A single tyrosine, the only one in the target, lies on a strand with acidic side chains nearby. The target is a DUF2283 domain-containing protein from Pseudonocardiaceae, possibly just one domain of it, and the binder is a 126-residue nanobody, numbered sequentially along its chain. Every structure and outcome here is computed, and none is measured.

Target sequence: MRIELDPKADAAYISLTGDELEPGRQTLDIPTPPDVAGSVVMDWKDGKLVGLEVLGASELLPPDFLARATNPGER

Starting nanobody: QVQLVESGGGLVQAGGSLRLSCAVSGRSVSSLSMGWFRQAPGKEREFVAGIIADSDSTYVADSAKGRFTISRDNAKNSVYLQMDSLKPEDTALYYCAAGWFYMRAYLTRPEYYDYWGQGTQVTVSS

Here is the predicted structure of the unmutated complex.
């Protein structure tokens, strides 16, 4: 599991696979509670959840979790 | 080198439709995140619609939701913006842009796009 954080965009990506992201992903927004000031996006490939993107990462994710993040994704 | 060429702009009456095309060269369109932006005189460039690299999911700005559709044609290495129910406030110079990213958060942010077309004018008369 790989965690990437871009502090400029305040966006985190959680990779659930060790491989690079493959073509043909389906990207779907997750409905959020009304009080949440961010978004979570699912990436699916071949019926498997391969990644999660968190917009508003500093607000939505625990600081200890974010501290484990590595290089920002450029791709 | 990646190059983007827009076409399909023009003058159209309110309620009408236009389809913009963006021909991509130098790279497969599927490997790039693609966005349409527009700029009216005296205003900042704003996001209209986009599609993430290696993804089938599309995104449309709230101002265009239900009226505009973005699509990607890998065989023609092109991206399209179908604009229906056009309004005078849609009048702007429309730009195609491409970037090397996969995060949804970057799609609406012009600073993450590395390549820009010259723009195609859309004018909607009342």

At the outset, CDR2 lies along target P23 to T27, while CDR3 reaches that tyrosine, Y13, along with target D6 and E53. Mutations always refer to the binder, and each candidate is compared with the baseline, the best design so far.

The first candidate combines R104Y, R109G and Y112W in CDR3. R104 rests on target V41 and L55, R109 touches target A9, and Y112 hydrogen-bonds to target D6. Grafting these onto the baseline is predicted to loosen its grip. No reliable pose emerges, though removing two positive charges beside an acidic surface could contribute.

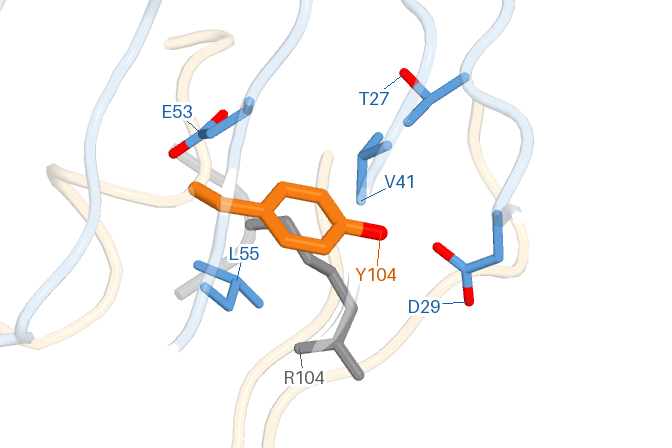
R104Y near target D29, V41 and L55, with the old side chain gray, the new one orange and target residues blue. In every panel, a dashed line is a polar contact in that particular model; a bond that most other predictions lack is treated as absent in the text.

Next come D54Q, W100K and Y102H. D54 sits against target P23 and bonds backbone to backbone with target G24 and R25. W100 has no lasting contact, and Y102 leans on target Y13 and L21. Next to the baseline, this variant is expected to bind worse. Its placement is uncertain, but histidine may be too polar a neighbor for target L21.

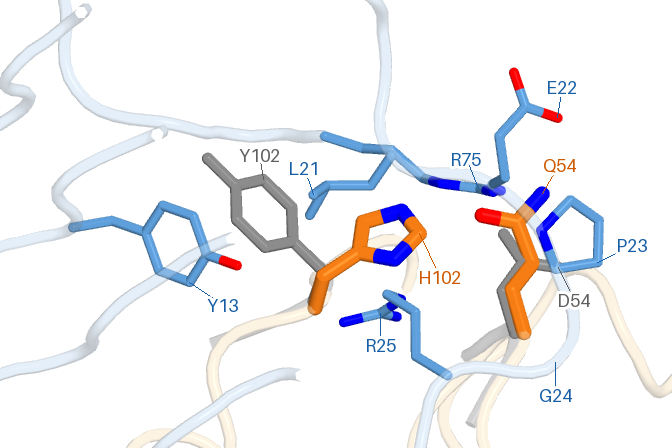
Y102H and D54Q, laid onto the earlier pose, near target Y13, L21 and P23.

D54P and Y59V both alter CDR2, where D54 follows the target's P23 loop and Y59 only grazes target T27, D29 and V41. Should they be made, modelled recognition deteriorates. No pose is dependable, although proline, rigid and lacking an amide hydrogen, could disturb the backbone pairing.

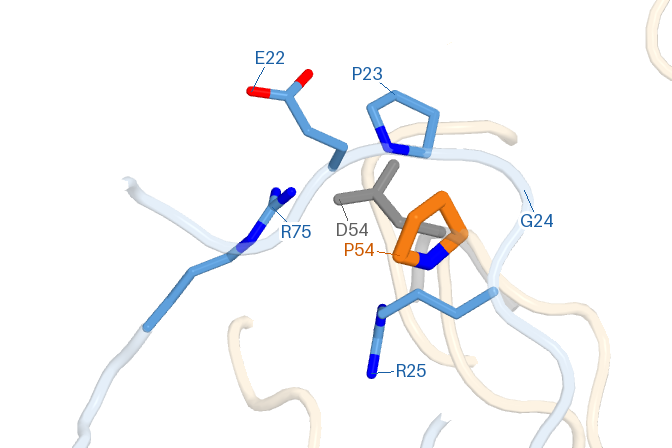
D54P, laid onto the earlier pose, beside target P23, G24 and R25.

W100E and M103W replace a tryptophan with no settled contact and a methionine lying against target A11 and E53. Carrying both, the binder is predicted to attach far more firmly, and this becomes the baseline. E100 also stays clear of the target, whereas W103 spreads across target E4, D6, A11, A12, Y13, E53 and P72. The broad indole plausibly fills space over the small alanines that methionine leaves open, though an indirect effect of E100 cannot be excluded.

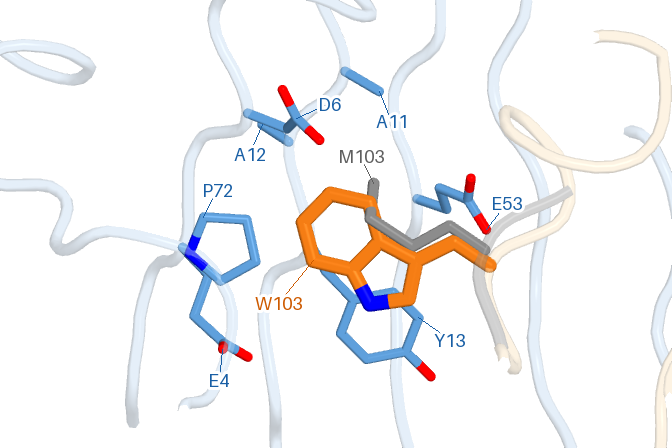
M103W among target E4, D6, A11, Y13 and E53.

The next candidate adds Y102L, Y106R and R109L. Here Y102 touches target L21 and R25, Y106 hydrogen-bonds to target D6, and R109 bonds to the backbone of target A9. The binder bearing them is computed to stick better, and all three join the baseline. L102 nestles against target L21, E22 and P23 and makes backbone bonds to target R25 and R75. R106 forms a salt bridge with target D6 and bonds to the target's tail backbone at G73 to R75, while L109 covers target K8 and A9. Charge pairing and closer packing probably outweigh the hydrogen bonds that D54 and S55 lose.

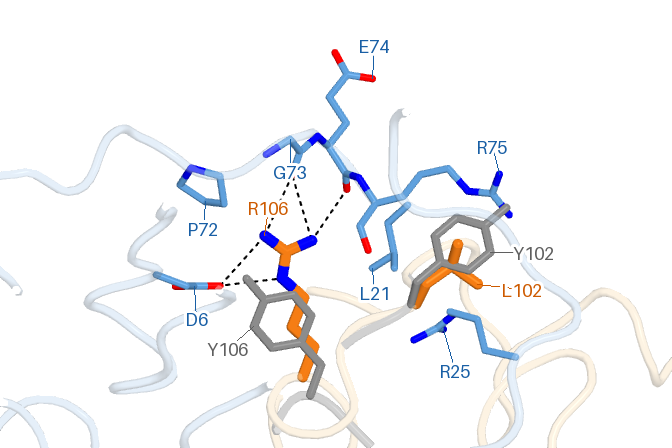
Y102L and Y106R near target D6, L21, R25 and R75.

L102P and Y112H change the leucine tucked against the target's L21 loop and the tyrosine bonded to target D6. In the prediction, this looks like a far worse binder, and it finds no convincing pose. Proline may distort the backbone that meets target R25 and R75, and histidine may fall short of target D6.

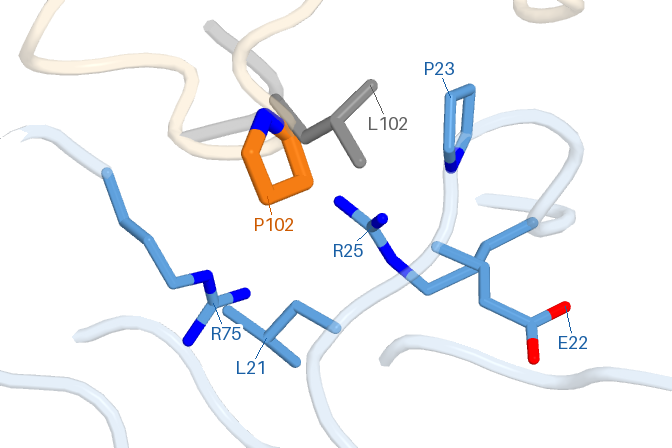
L102P beside target L21, R25 and R75.

L102P is also tried with S57T and W103F. S57 touches target T27, L102 adjoins target L21, and W103 covers the patch around target A11 and Y13. Grafting in this set is predicted to loosen the grip greatly. The pose is again unresolved. Proline is a shared suspect, but the smaller ring at 103 may also matter.

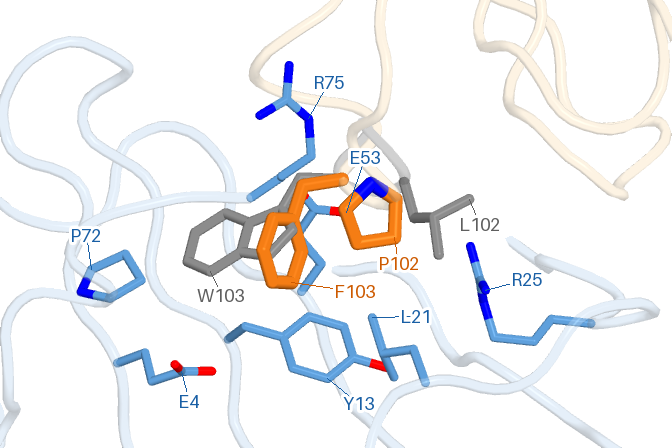
W103F and L102P near target Y13, L21 and E53.

S55T, L102Y and R106N replace a serine brushing target R25 and T27, the leucine against the target's L21 loop, and the arginine paired with target D6. Against the baseline, the variant is expected to bind far worse. T55 gains contact with target R25, but Y102 keeps only its backbone bond to that residue, and N106 offers target D6 a neutral hydrogen bond. Undoing the leucine packing and the salt bridge together likely explains the drop.

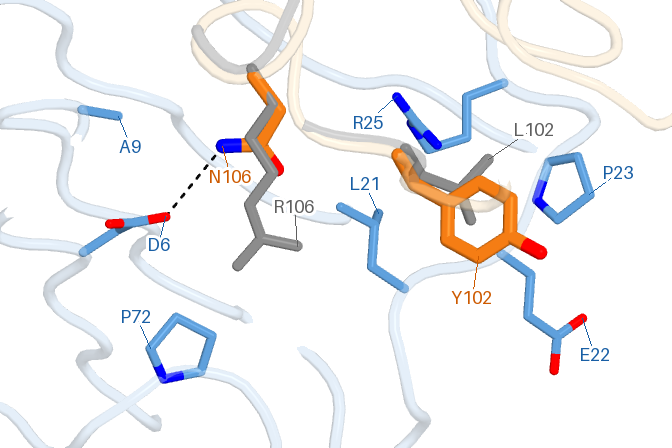
L102Y and R106N near target D6, L21 and R25.

Another candidate pairs R104F with L109E. In this baseline, R104 forms a salt bridge with target D29, touches target V41 and bonds through its backbone to target E53, while L109 lies on target K8 and A9. With these mutations, predicted recognition deteriorates. F104 meets target T27 but cannot pair with the aspartate, and E109 loses target K8 despite their opposite charges. Either loss could be responsible.

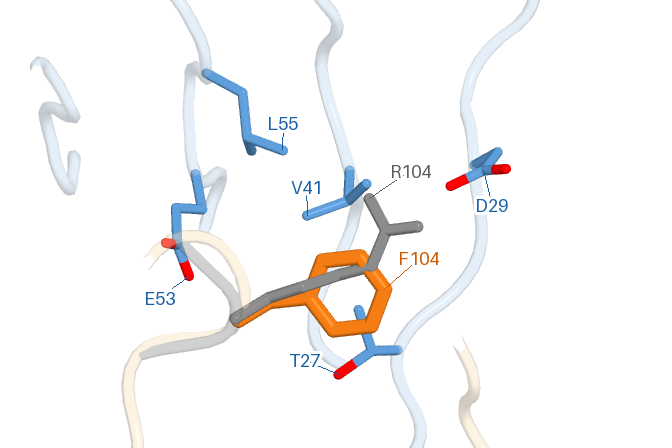
R104F among target T27, D29 and V41.

R104K, L109Y and E111Y alter the partner of target D29 and two residues resting on target K8. Carrying them, the binder is modelled to attach less firmly. K104 preserves the salt bridge but leaves target V41, Y109 touches only target A9, and Y111 stays on target K8. The cost may lie in the tyrosines, one of which removes an acid beside the target's lysine.

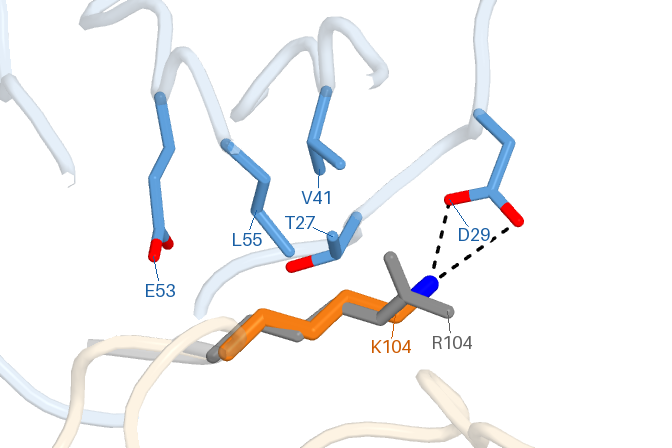
R104K near target D29, V41 and E53.

L102E, W103S and A105V rewrite the middle of CDR3, where L102 meets target L21, W103 covers target Y13, and A105 touches target L55 and bonds to target E53. This binder is predicted to stick far worse than the baseline. No credible pose remains. Stripping out the indole while placing an acid near target E22 would plausibly undermine the core.

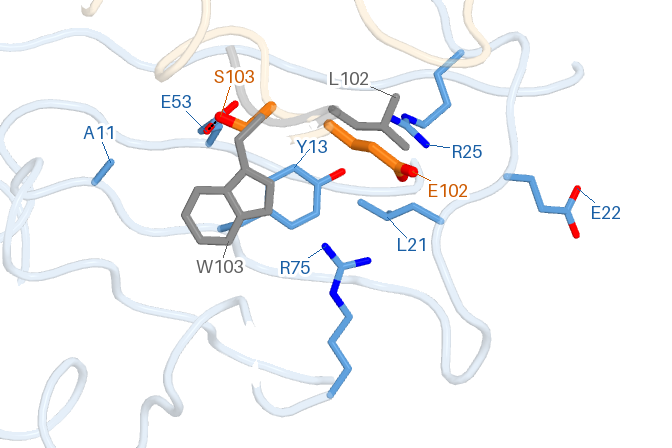
W103S and L102E near target Y13, L21 and E22.

S57N and R104I change the serine on target T27 and the arginine paired with target D29. By computation, the variant looks like neither a better nor a worse binder, so the baseline stands. N57 adds a hydrogen bond to the backbone of target T27. I104 trades the salt bridge for packing on target T27, V41 and E53, and W103 slips off target E53. Gains and losses appear to cancel.

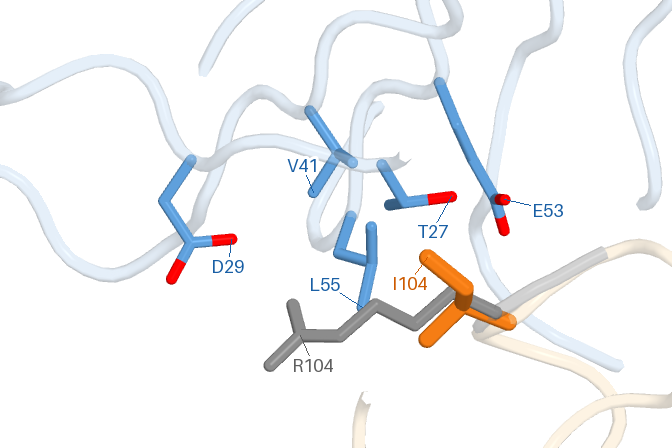
R104I among target T27, D29, V41 and E53.

S55D and W103H replace a serine at the fringe of target R25 and the tryptophan spanning target E4 to E53. Grafting them onto the baseline is expected to weaken its grip sharply. D55 merely skims target R25, H103 retains only target Y13, and S57 and A105 lose their packing too. Histidine seems too small to fill the space and hold its neighbors in place.

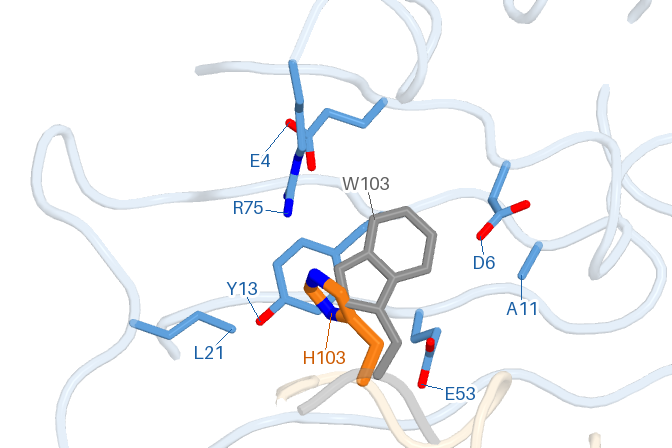
W103H near target A11, Y13 and E53.

L102F and R104A affect the leucine along target L21 to P23 and the arginine reaching target D29 and V41. Compared with the baseline, predicted binding is worse. F102 still touches target L21 but gives up target E22 and P23, and A104 keeps just its backbone bond to target E53. A flat ring may fit this loop less well than leucine, and alanine replaces neither charge nor bulk.

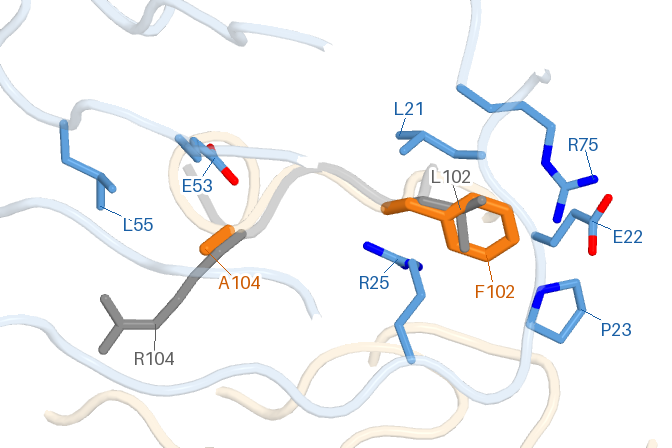
L102F and R104A near target L21, P23 and E53.

R106K and Y112S alter two partners of target D6, of which R106 also bonds to the target's tail. Should both be made, computed recognition deteriorates severely. K106 keeps the salt bridge but releases the tail, S112 makes no lasting contact, and L102 loses target E22. Charge alone seems insufficient here, with arginine's extra donors, tyrosine's reach or both being needed.

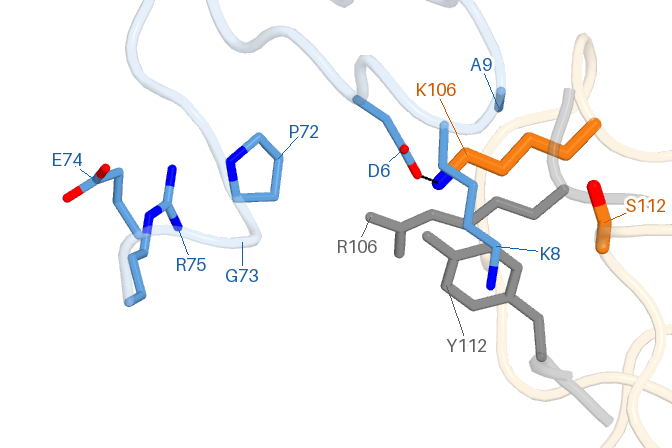
R106K and Y112S near target D6, G73 and R75.

D54Y, S55G and R104N replace residues that touch target P23, graze target R25 and pair with target D29, respectively. Carrying these, the binder is predicted to attach less firmly. Y54 and G55 change little in the contacts. N104 hydrogen-bonds to target E53, which W103 no longer touches, and Y59 settles on target L55. These gains probably fail to repay the lost salt bridge.

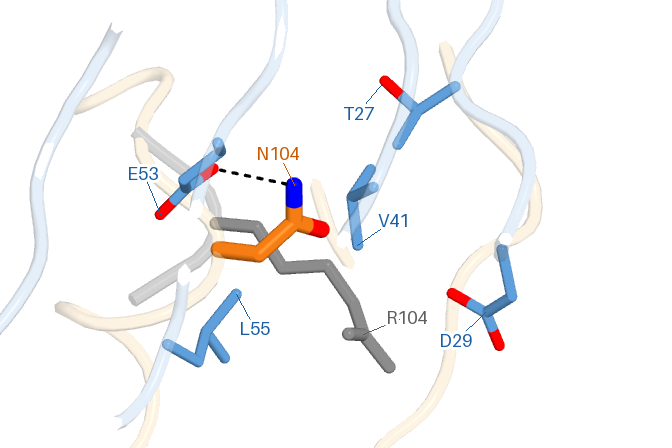
R104N near target D29, E53 and L55.

S57N is now combined with R104K, again replacing the serine on target T27 and the arginine at target D29. The binder bearing both is predicted to stick better and becomes the baseline. N57 bonds to target D29 and the backbone of target T27. K104 keeps the salt bridge and, like Y59, packs against target L55. Since S57N with R104I only ties, lysine outperforms isoleucine in this setting, probably because it joins the asparagine in engaging target D29.

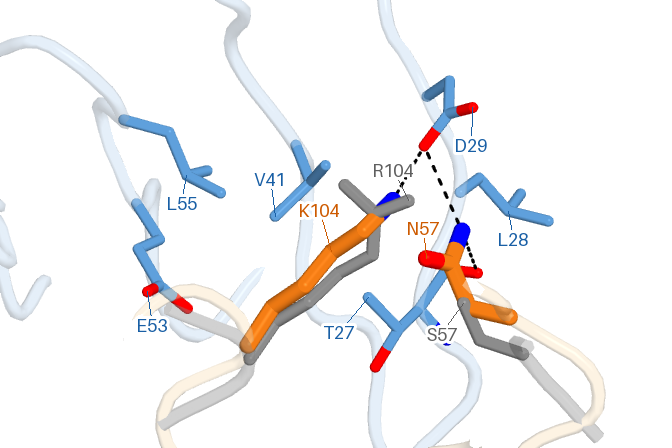
R104K and S57N around target T27, D29 and L55.

That candidate is the best overall. It carries S57N, W100E, Y102L, M103W, R104K, Y106R and R109L, has a confidently modelled interface, and is predicted to bind far better than the starting nanobody.

Final nanobody: QVQLVESGGGLVQAGGSLRLSCAVSGRSVSSLSMGWFRQAPGKEREFVAGIIADSDNTYVADSAKGRFTISRDNAKNSVYLQMDSLKPEDTALYYCAAGEFLWKARLTLPEYYDYWGQGTQVTVSS

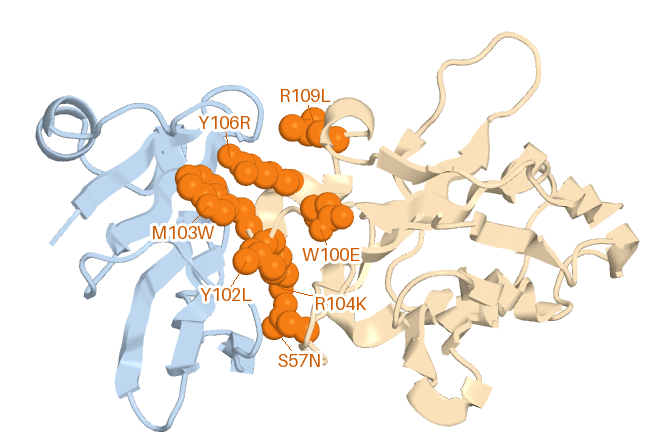
The final complex, with the target pale blue, the binder pale orange and side chains that differ from the start as orange spheres.

For this target, the predictions favor a hydrophobic CDR3 core flanked by partners for its aspartates. That means tryptophan at binder position 103, over target A11 and Y13, and leucine at 102, against the target's L21 loop. Target D6 is best met by binder R106 and Y112, and target D29 by K104 with N57. The backbone at 104 and 105 should stay bonded to target E53, with L109 on target K8 and A9 and D54 beside target P23.

The predictions disfavor proline at 54 or 102, aromatic or acidic replacements for L102, smaller side chains at 103, and giving up the positive charge at 104 without compensation. Because every candidate changes several residues, these preferences are firmer as combinations than as rules for single positions.